Replacements in a minibinder against a Rhodospirillales PAS domain-containing protein

The starting design is an 87-residue minibinder that meets its target, a PAS domain-containing protein from Rhodospirillales, with two helices and the long loop between them. Every structure and outcome here comes from computational prediction, and none has been checked by experiment.

Target sequence: MTILDDVESPILRRFYQYYLEKRGDRAFPARADLDPVDFAYALGDITLIEVEYDPVRFKFRLDGSRHVERFGFDLTGRSLDEFPYPEMRQAIFDSYKDVIDHREPRRYFRDLESSGRWFRYETLLLPLSRDGKVIDMIVSAISFHDLQIPIEPN

Starting design: MIEERERRIEELRRRIRRALARFGWSPEGDEDGGDFDFDPDPEEEEQWSEDLREAEEAGRELDEELELLIEELEEFELEELEEEERQ

The predicted pose of the binder on its target:
Amino acid sequence: MTILDDVESPILRRFYQYYLEKRGDRAFPARADLDPVDFAYALGDITLIEVEYDPVRFKFRLDGSRHVERFGFDLTGRSLDEFPYPEMRQAIFDSYKDVIDHREPRRYFRDLESSGRWFRYETLLLPLSRDGKVIDMIVSAISFHDLQIPIEPN
Amino acid sequence: MIEERERRIEELRRRIRRALARFGWSPEGDEDGGDFDFDPDPEEEEQWSEDLREAEEAGRELDEELELLIEELEEFELEELEEEERQ
């Protein structure tokens, strides 16, 4: 059973199928194996993260416009450390760390409030490696469900 | 026409690749490792945001053109099959 069967969003399922096709029998595809024209339908939902080691840090080469709009902060060109929602920042860090520690794709569904902002989404975190050994990037695809902010009657 | 749509599709592909080149997202150009400069100044931030938005718009247009191309090709194939059956 693969995590593909667990992915609820059609756009994420389509992107994951593409990733698996480019990976083939390898442990990881390289970033160069992924051509953005092949997943043009999802560009606004894509985030590309560079992984640094010693110490572990996550830096954003590209943060898609839907991620920016929903998270309220543009991380393009910046470190995850600069994200101003602490609980969400920690959840993101833990997920990226989980990917590099286990060396496999991860799927998360989040429903989290941080500093008065709701974050509800499904995400795929997919490892990339130039040399097939060290995970040097993560590509993230995110699908936002419409937030039904509860209207509390008091 | 199918040929005109195929030219539009290729133009959109070039626009996407050009817009994303600054972020090192190129199938040909990443073998040496990135020399991407983090920590943009405000002018860079504005330009980067605009480049990403342009790529995303071109991406939406490309997806639409590809769907229309598929539909046109399927209609063309059905018409050829029906014409052969009348022979």
């Amino acid at each position: 059973m693969t995590i593909l069967d667990d992915v609820e969003s059609p756009i994420l399922r389509r992107f994951y199928q593409y990733y698996l096709e480019k990976r083939g029998d390898r442990a990881f595809p390289a970033r160069a194996d992924l051509d953005p024209v092949d997943f043009a339908y999802a560009l606004g939902d894509i985030t590309l993260i560079e992984v640094e080691y010693d110490p572990v840090r996550f830096k954003f080469r590209l943060d898609g416009s839907r991620h920016v709009e929903r998270f309220g902060f543009d991380l393009t060109g910046r470190s995850l450390d600069e994200f101003p929602y602490p609980e969400m920042r920690q959840a993101i860090f833990d997920s990226y760390k989980d990917v590099i520690d286990h060396r496999e794709p991860r799927r998360y569904f989040r429903d989290l409030e941080s500093s008065g902002r709701w974050f509800r989404y499904e995400t795929l975190l997919l490892p990339l490696s130039r040399d097939g050994k060290v995970i040097d990037m993560i590509v993230s695809a995110i699908s936002f469900h419409d937030l039904q902010i509860p209207i509390e009657p008091n | 026409m199918i040929e005109e749509r195929e030219r539009r599709i290729e133009e959109l592909r070039r626009r996407i690749r050009r817009a994303l080149a600054r972020f090192g997202w190129s199938p040909e150009g990443d073998e040496d490792g990135g020399d991407f400069d983090f920590d943009p100044d405000p002018e860079e931030e504005e330009q980067w945001s605009e480049d990403l938005r342009e790529a995303e718009e071109a991406g939406r247009e490309l997806d639409e053109e590809l769907e229309l191309l598929i539909e046109e090709l399927e209609e063309f194939e059905l018409e050829e099959l029906e014409e052969e059956e009348r022979q």

The binder's first helix lies over target P36 and V37. In its loop, W25 rests against target R31, P36, F39 and L48, while F36, F38, D39 and P40 gather around target G77. Its second helix runs past target R78, T76, S65 and Y41. Each step makes replacements in the incumbent, the best design so far, and is compared with it.

1. F38D in the loop and D63M in the second helix are together predicted to be deleterious. Binder F38 lies against target E50, K59, R61 and G77, whereas aspartate finds no lasting partner, and neighboring D39 loses its backbone hydrogen bond to target G77. M63 gives up a salt bridge with target R14 and touches A40 as well as Y41. Losing the ring plausibly loosens the loop, and the starting design stays.

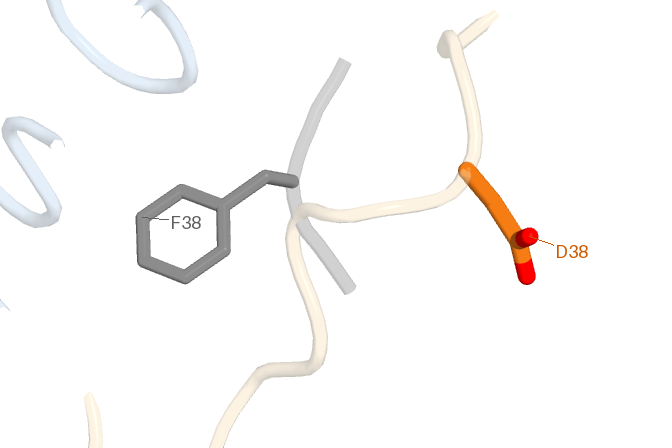
F38D, with the old binder overlaid on the new pose, the old side chain gray and the new one orange; target residues, blue in close-ups, are too distant to be drawn. Here and below, any dashes link polar atoms that lie close in one sampled model; the description keeps to bonds found in a majority of the models.

2. With L20I in the first helix and D39R in the loop, the modelled interface deteriorates. Isoleucine keeps the leucine's contact with target P36. Arginine trades one like-charge neighbor, target E82, for another, R78, and the backbone bond to G77 disappears. Binder F38 also slips off target E50 and K59, suggesting a displaced loop. Neither replacement is kept.

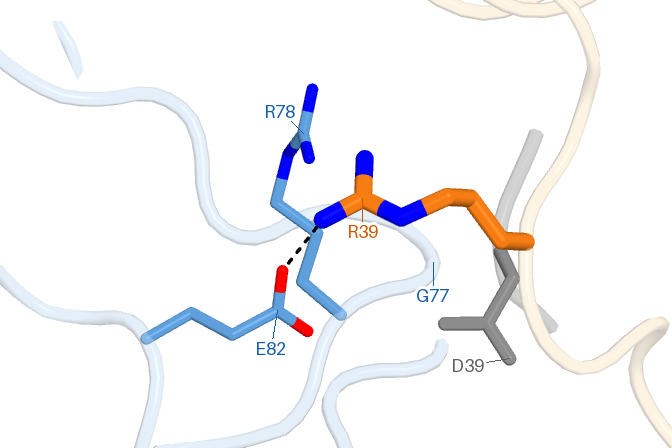
D39R beside target G77, R78 and E82.

3. R17Y in the first helix and D63V in the second improve the modelled interface. Tyrosine turns a salt bridge with target D35 into a hydrogen bond and lays its ring against D35, P36 and V37. Valine drops the salt bridge with target R14 but sits against both A40 and Y41. These largely nonpolar patches seem to suit close packing more than charge pairing, though the two contributions cannot be separated. This design becomes the incumbent.

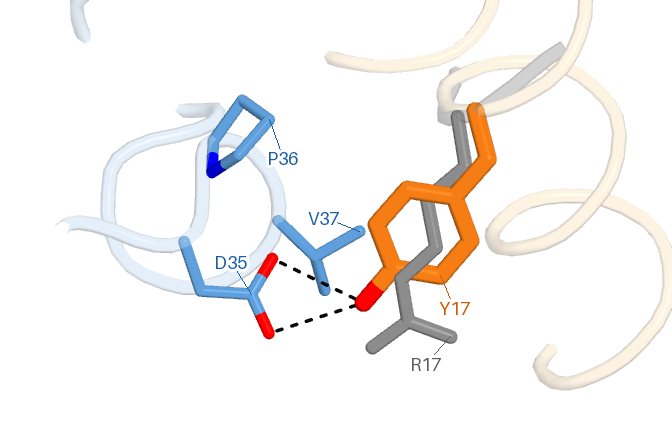
R17Y beside target D35, P36 and V37.

4. After F38V in the loop and L62I in the second helix, the modelled interface deteriorates sharply. Valine only grazes target G77 and leaves E50 and K59 uncovered, and binder D39 again loses its backbone bond to G77. Binder position 62 just brushes target V37 and A40 with either side chain. The likelier cause is that a short, branched residue cannot span the surface the ring covers. The pair is discarded.

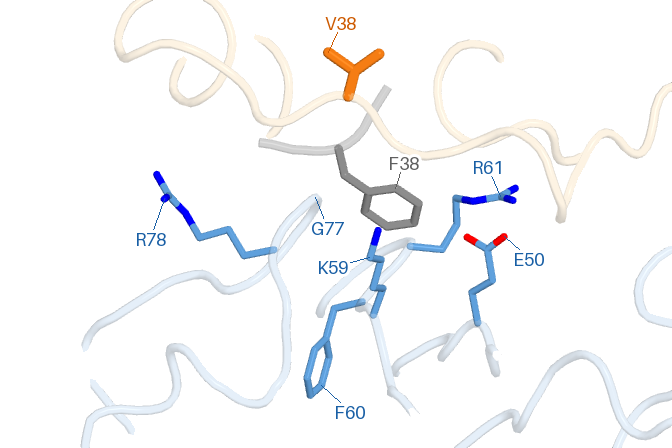
F38V with target E50, K59, R61 and G77.

5. S26N in the loop and G59A in the second helix are predicted to be neutral. Binder position 26 makes only glancing contact with target R31 before and after. Alanine's methyl group settles against target A40 and L43, where glycine hardly reaches, but the added contact brings no evident gain. The incumbent stands.

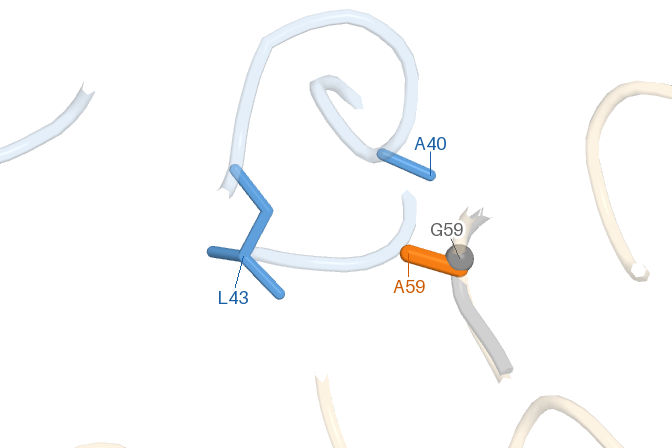
G59A beside target A40 and L43.

6. D39G in the loop with E56I in the second helix is predicted to be strongly deleterious. Glycine preserves the backbone bond to target G77. Isoleucine still lies against target L43, G44 and S65, but cannot make the glutamate's hydrogen bonds to the side chain and backbone of S65. That loss is a plausible cause, although glycine may also make the loop more flexible. Both are dropped.

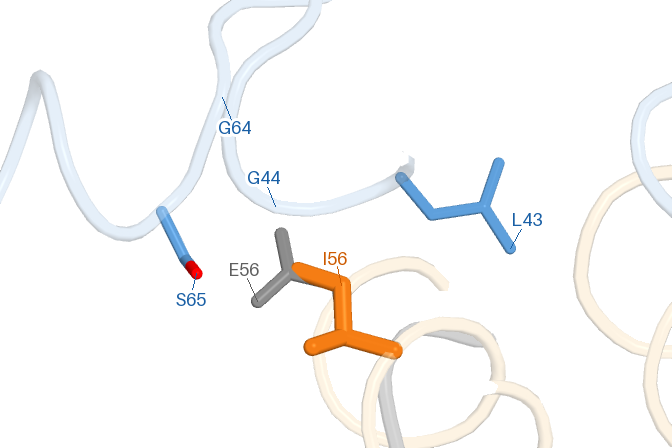
E56I with target L43, G44, G64 and S65.

7. Combining F38Y in the loop with E56R in the second helix makes the modelled interface deteriorate severely. Tyrosine retains the ring's contacts and adds a hydrogen bond to target E50. Arginine gains a salt bridge with target E69 and still bonds to S65, but loses the bond to that residue's backbone and the packing against L43. As in step 6, the glutamate's particular fit appears hard to replace, and the incumbent remains.

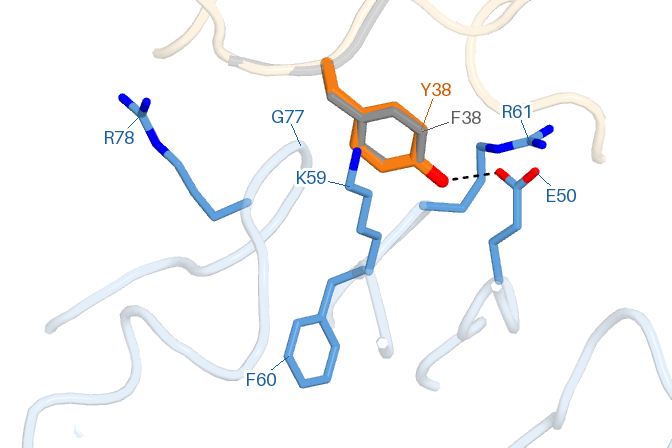
F38Y with target E50, K59, R61 and G77.

8. The modelled interface deteriorates with L20M and F23L, both in the first helix. Methionine rests on target P36 as leucine does. Binder F23 packs against target R61 and bonds to it through the backbone, whereas L23 scarcely reaches it, and the nearby loop rearranges its hydrogen bonds. A flat ring may suit the arginine better, though L20M could share the blame. Neither is carried forward.

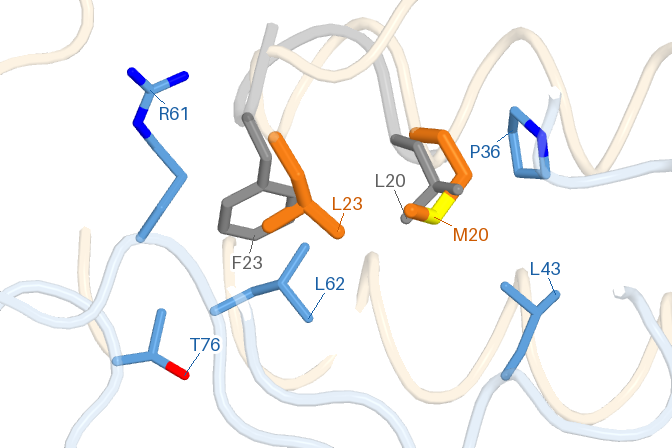
L20M and F23L with target P36, L43, R61, L62 and T76.

9. Two loop replacements, F38M and P40K, are predicted to be deleterious. Methionine keeps target G77 but shifts from E50 and K59 toward F60 and R61. Lysine loses the proline's contact with G77, and the backbone bond from binder D39 goes too. Two flexible side chains probably hold this stretch less firmly than a ring and a proline. The incumbent is retained.

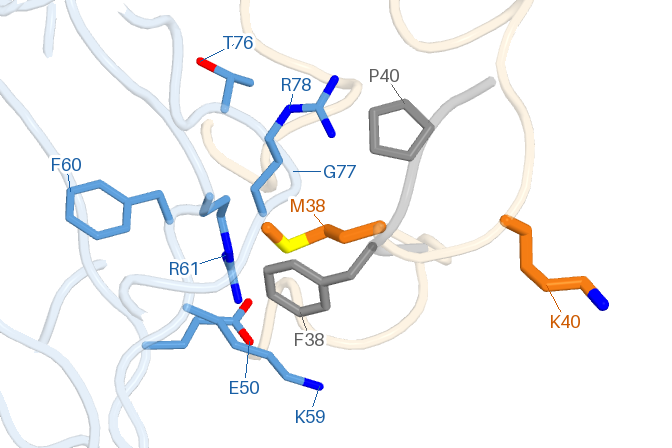
F38M and P40K with target E50, K59, F60, R61 and G77.

10. D32P and D39N, both in the loop, leave the modelled interface essentially unchanged. Proline exchanges a salt bridge with target R130 for a backbone hydrogen bond to it and packing against D136 and M137. Asparagine removes the like-charge pairing with target E82 and keeps the backbone bond to G77, suggesting that the charge at binder position 39 matters little. The pair is not adopted.

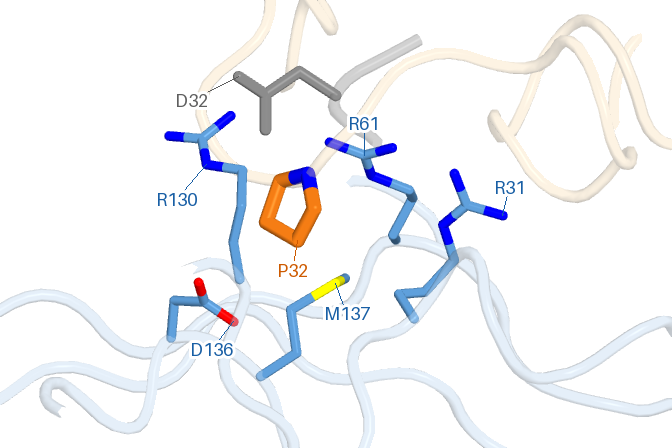
D32P with target R31, R61, R130, D136 and M137.

11. With E31W and F36T in the loop, the modelled interface deteriorates. Tryptophan lies against target R31 and R61, in place of a backbone bond to R31. Threonine keeps none of the phenylalanine's contacts with target R61 and G77. Binder F23 also loses its bond to target R61, and F38 its contact with E50. The new ring apparently does not make up for the one removed, and both replacements are set aside.

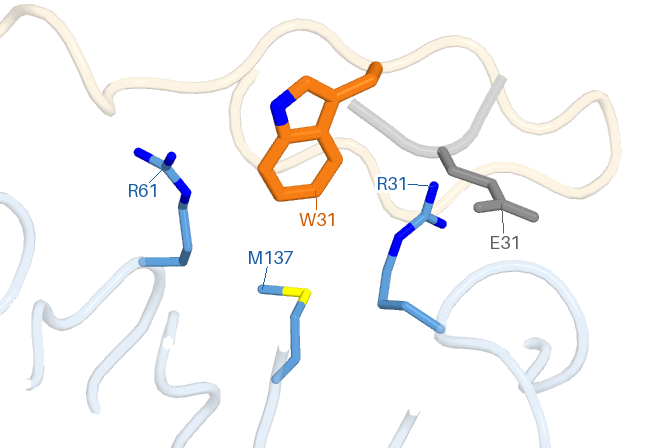
E31W with target R31, R61 and M137, the old binder overlaid on the new pose.

12. L20H in the first helix and F38Y in the loop are predicted to be neutral. Histidine keeps target P36 and also reaches L43. Tyrosine stays against target K59 and G77 and hydrogen-bonds to E50 and R61. Its tolerance here suggests that binder position 38 accepts either ring, and points to E56R as the main liability in step 7. The incumbent is unchanged.

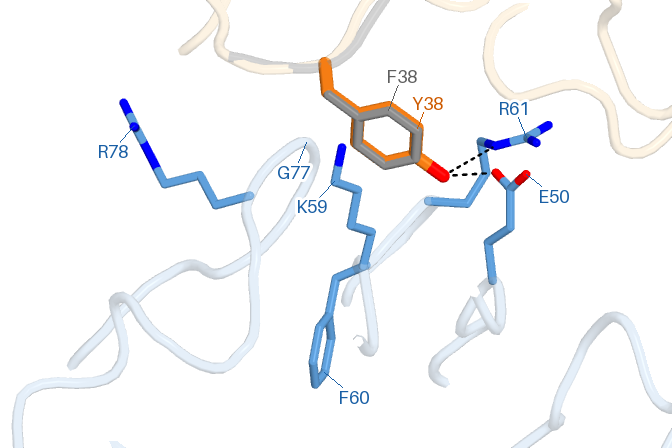
F38Y with target E50, K59, F60, R61, G77 and R78.

13. The loop replacements S26P and D30P have no appreciable effect on the modelled interface. Both original residues only skim target R31. Binder P26 has no persistent contact, and P30 brushes target R31 and R61. Proline restricts the backbone, but any stiffening at these peripheral positions yields no clear advantage, so neither is kept.

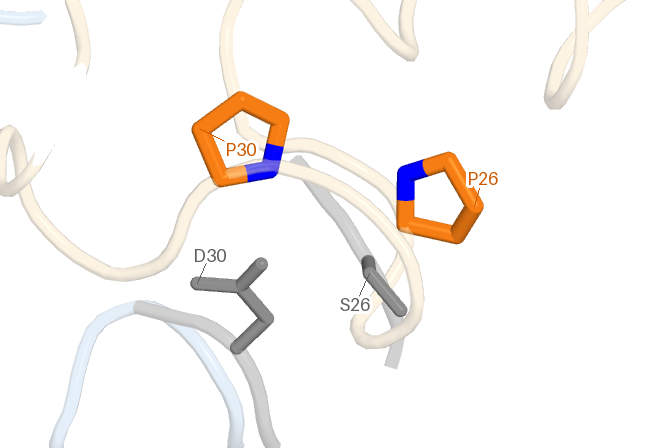
D30P and S26P, the old binder overlaid on the new pose, with no target residue near enough to draw.

14. E45Q and S49R, both in the second helix, are predicted to be beneficial. Glutamine converts a salt bridge with target R78 into a hydrogen bond and adds another to the backbone of D74. Where serine has no stable partner, arginine forms a salt bridge with target D74 and hydrogen bonds to S65, T76 and the backbone of D63. A long, positive donor seems well matched to this oxygen-rich patch, though neither replacement is tested alone. This design becomes the incumbent.

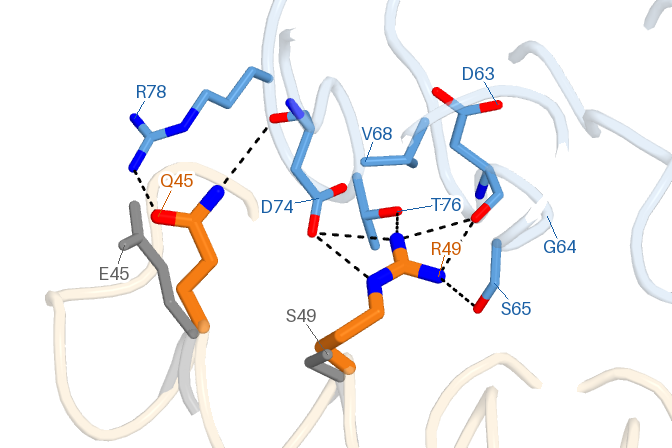
S49R and E45Q with target D63, S65, D74, T76 and R78.

15. With R53L and G59A in the second helix, the modelled interface holds level. Binder position 53 is at the fringe of target S65, whether charged or nonpolar. Alanine again fits against target A40 and L43 and, as in step 5, brings no clear benefit. The incumbent stays.

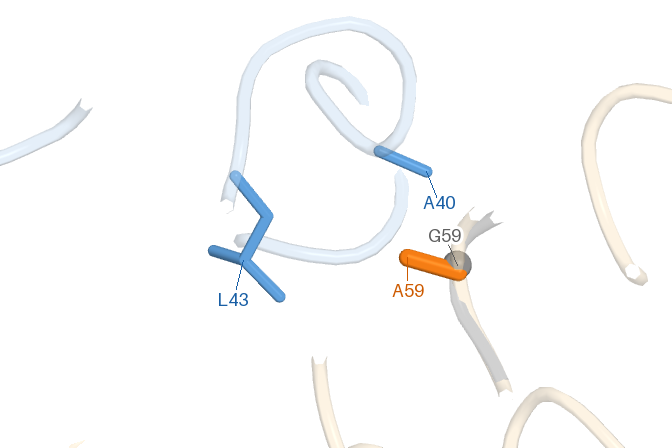
G59A with target A40 and L43.

16. E65V and E82K, further along the binder's second helix, are predicted to be neutral. Neither position has a sustained contact with the target before or after, which probably explains why removing one charge and reversing another matters so little. They are not carried forward.

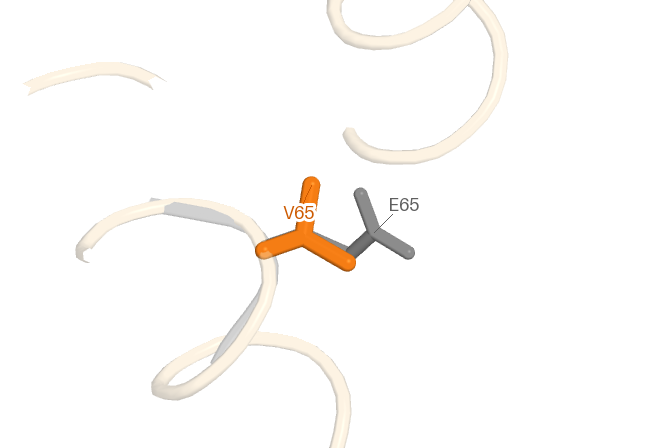
E65V, with no target residue close enough to be shown.

17. D32P and F36Y in the loop leave the modelled interface about where it is. Proline moves the contact at binder position 32 from target R31 and R130 to R61. Tyrosine keeps a ring against target R61 and adds hydrogen bonds to the backbone of F60 and R61. Alongside step 11, this suggests that the ring matters more than the hydroxyl. The incumbent stands.

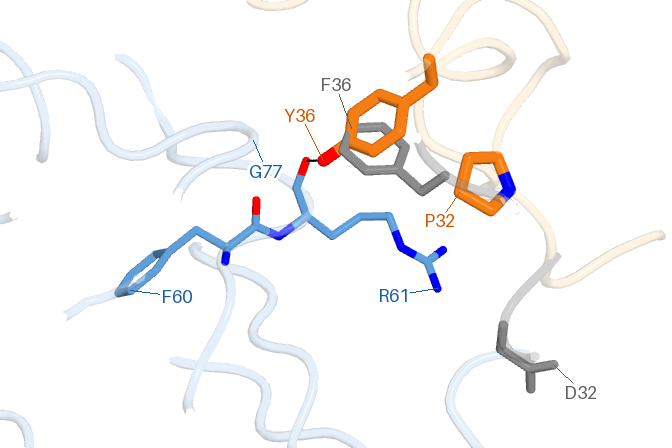
F36Y and D32P with target F60, R61 and G77, the old binder overlaid on the new pose.

The best design overall is that of step 14, carrying R17Y, E45Q, S49R and D63V. Its interface is predicted with confidence and improves on the modelled starting one.

Final design: MIEERERRIEELRRRIYRALARFGWSPEGDEDGGDFDFDPDPEEQEQWREDLREAEEAGRELVEELELLIEELEEFELEELEEEERQ

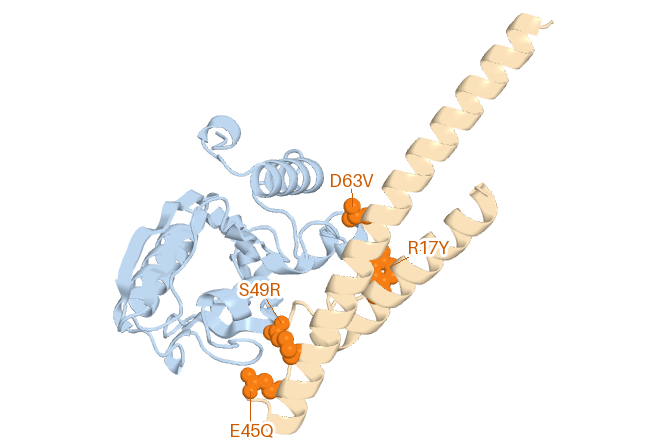
The final complex, target pale blue and binder pale orange, with side chains that differ from the start as orange spheres.

Since replacements come in pairs, the preferences of single positions are inferences. The predictions favor tyrosine at binder position 17 over target D35, P36 and V37, together with valine at 63 against target A40 and Y41. They favor aromatic rings at binder 23 and 36 against target R61, and at 38 across target E50, K59 and G77. Binder W25, never replaced, remains broadly packed among the target's nonpolar residues. On the polar side, they favor glutamate at binder 56 for target S65, and glutamine at 45 with arginine at 49 around target D74, T76 and R78.

The predictions disfavor nonaromatic residues at the ring positions, isoleucine or arginine at binder 56, and changes that break the backbone bond between binder 39 and target G77. Changes tried at binder positions 26, 30, 32, 53, 59, 65 and 82 offer little predicted gain.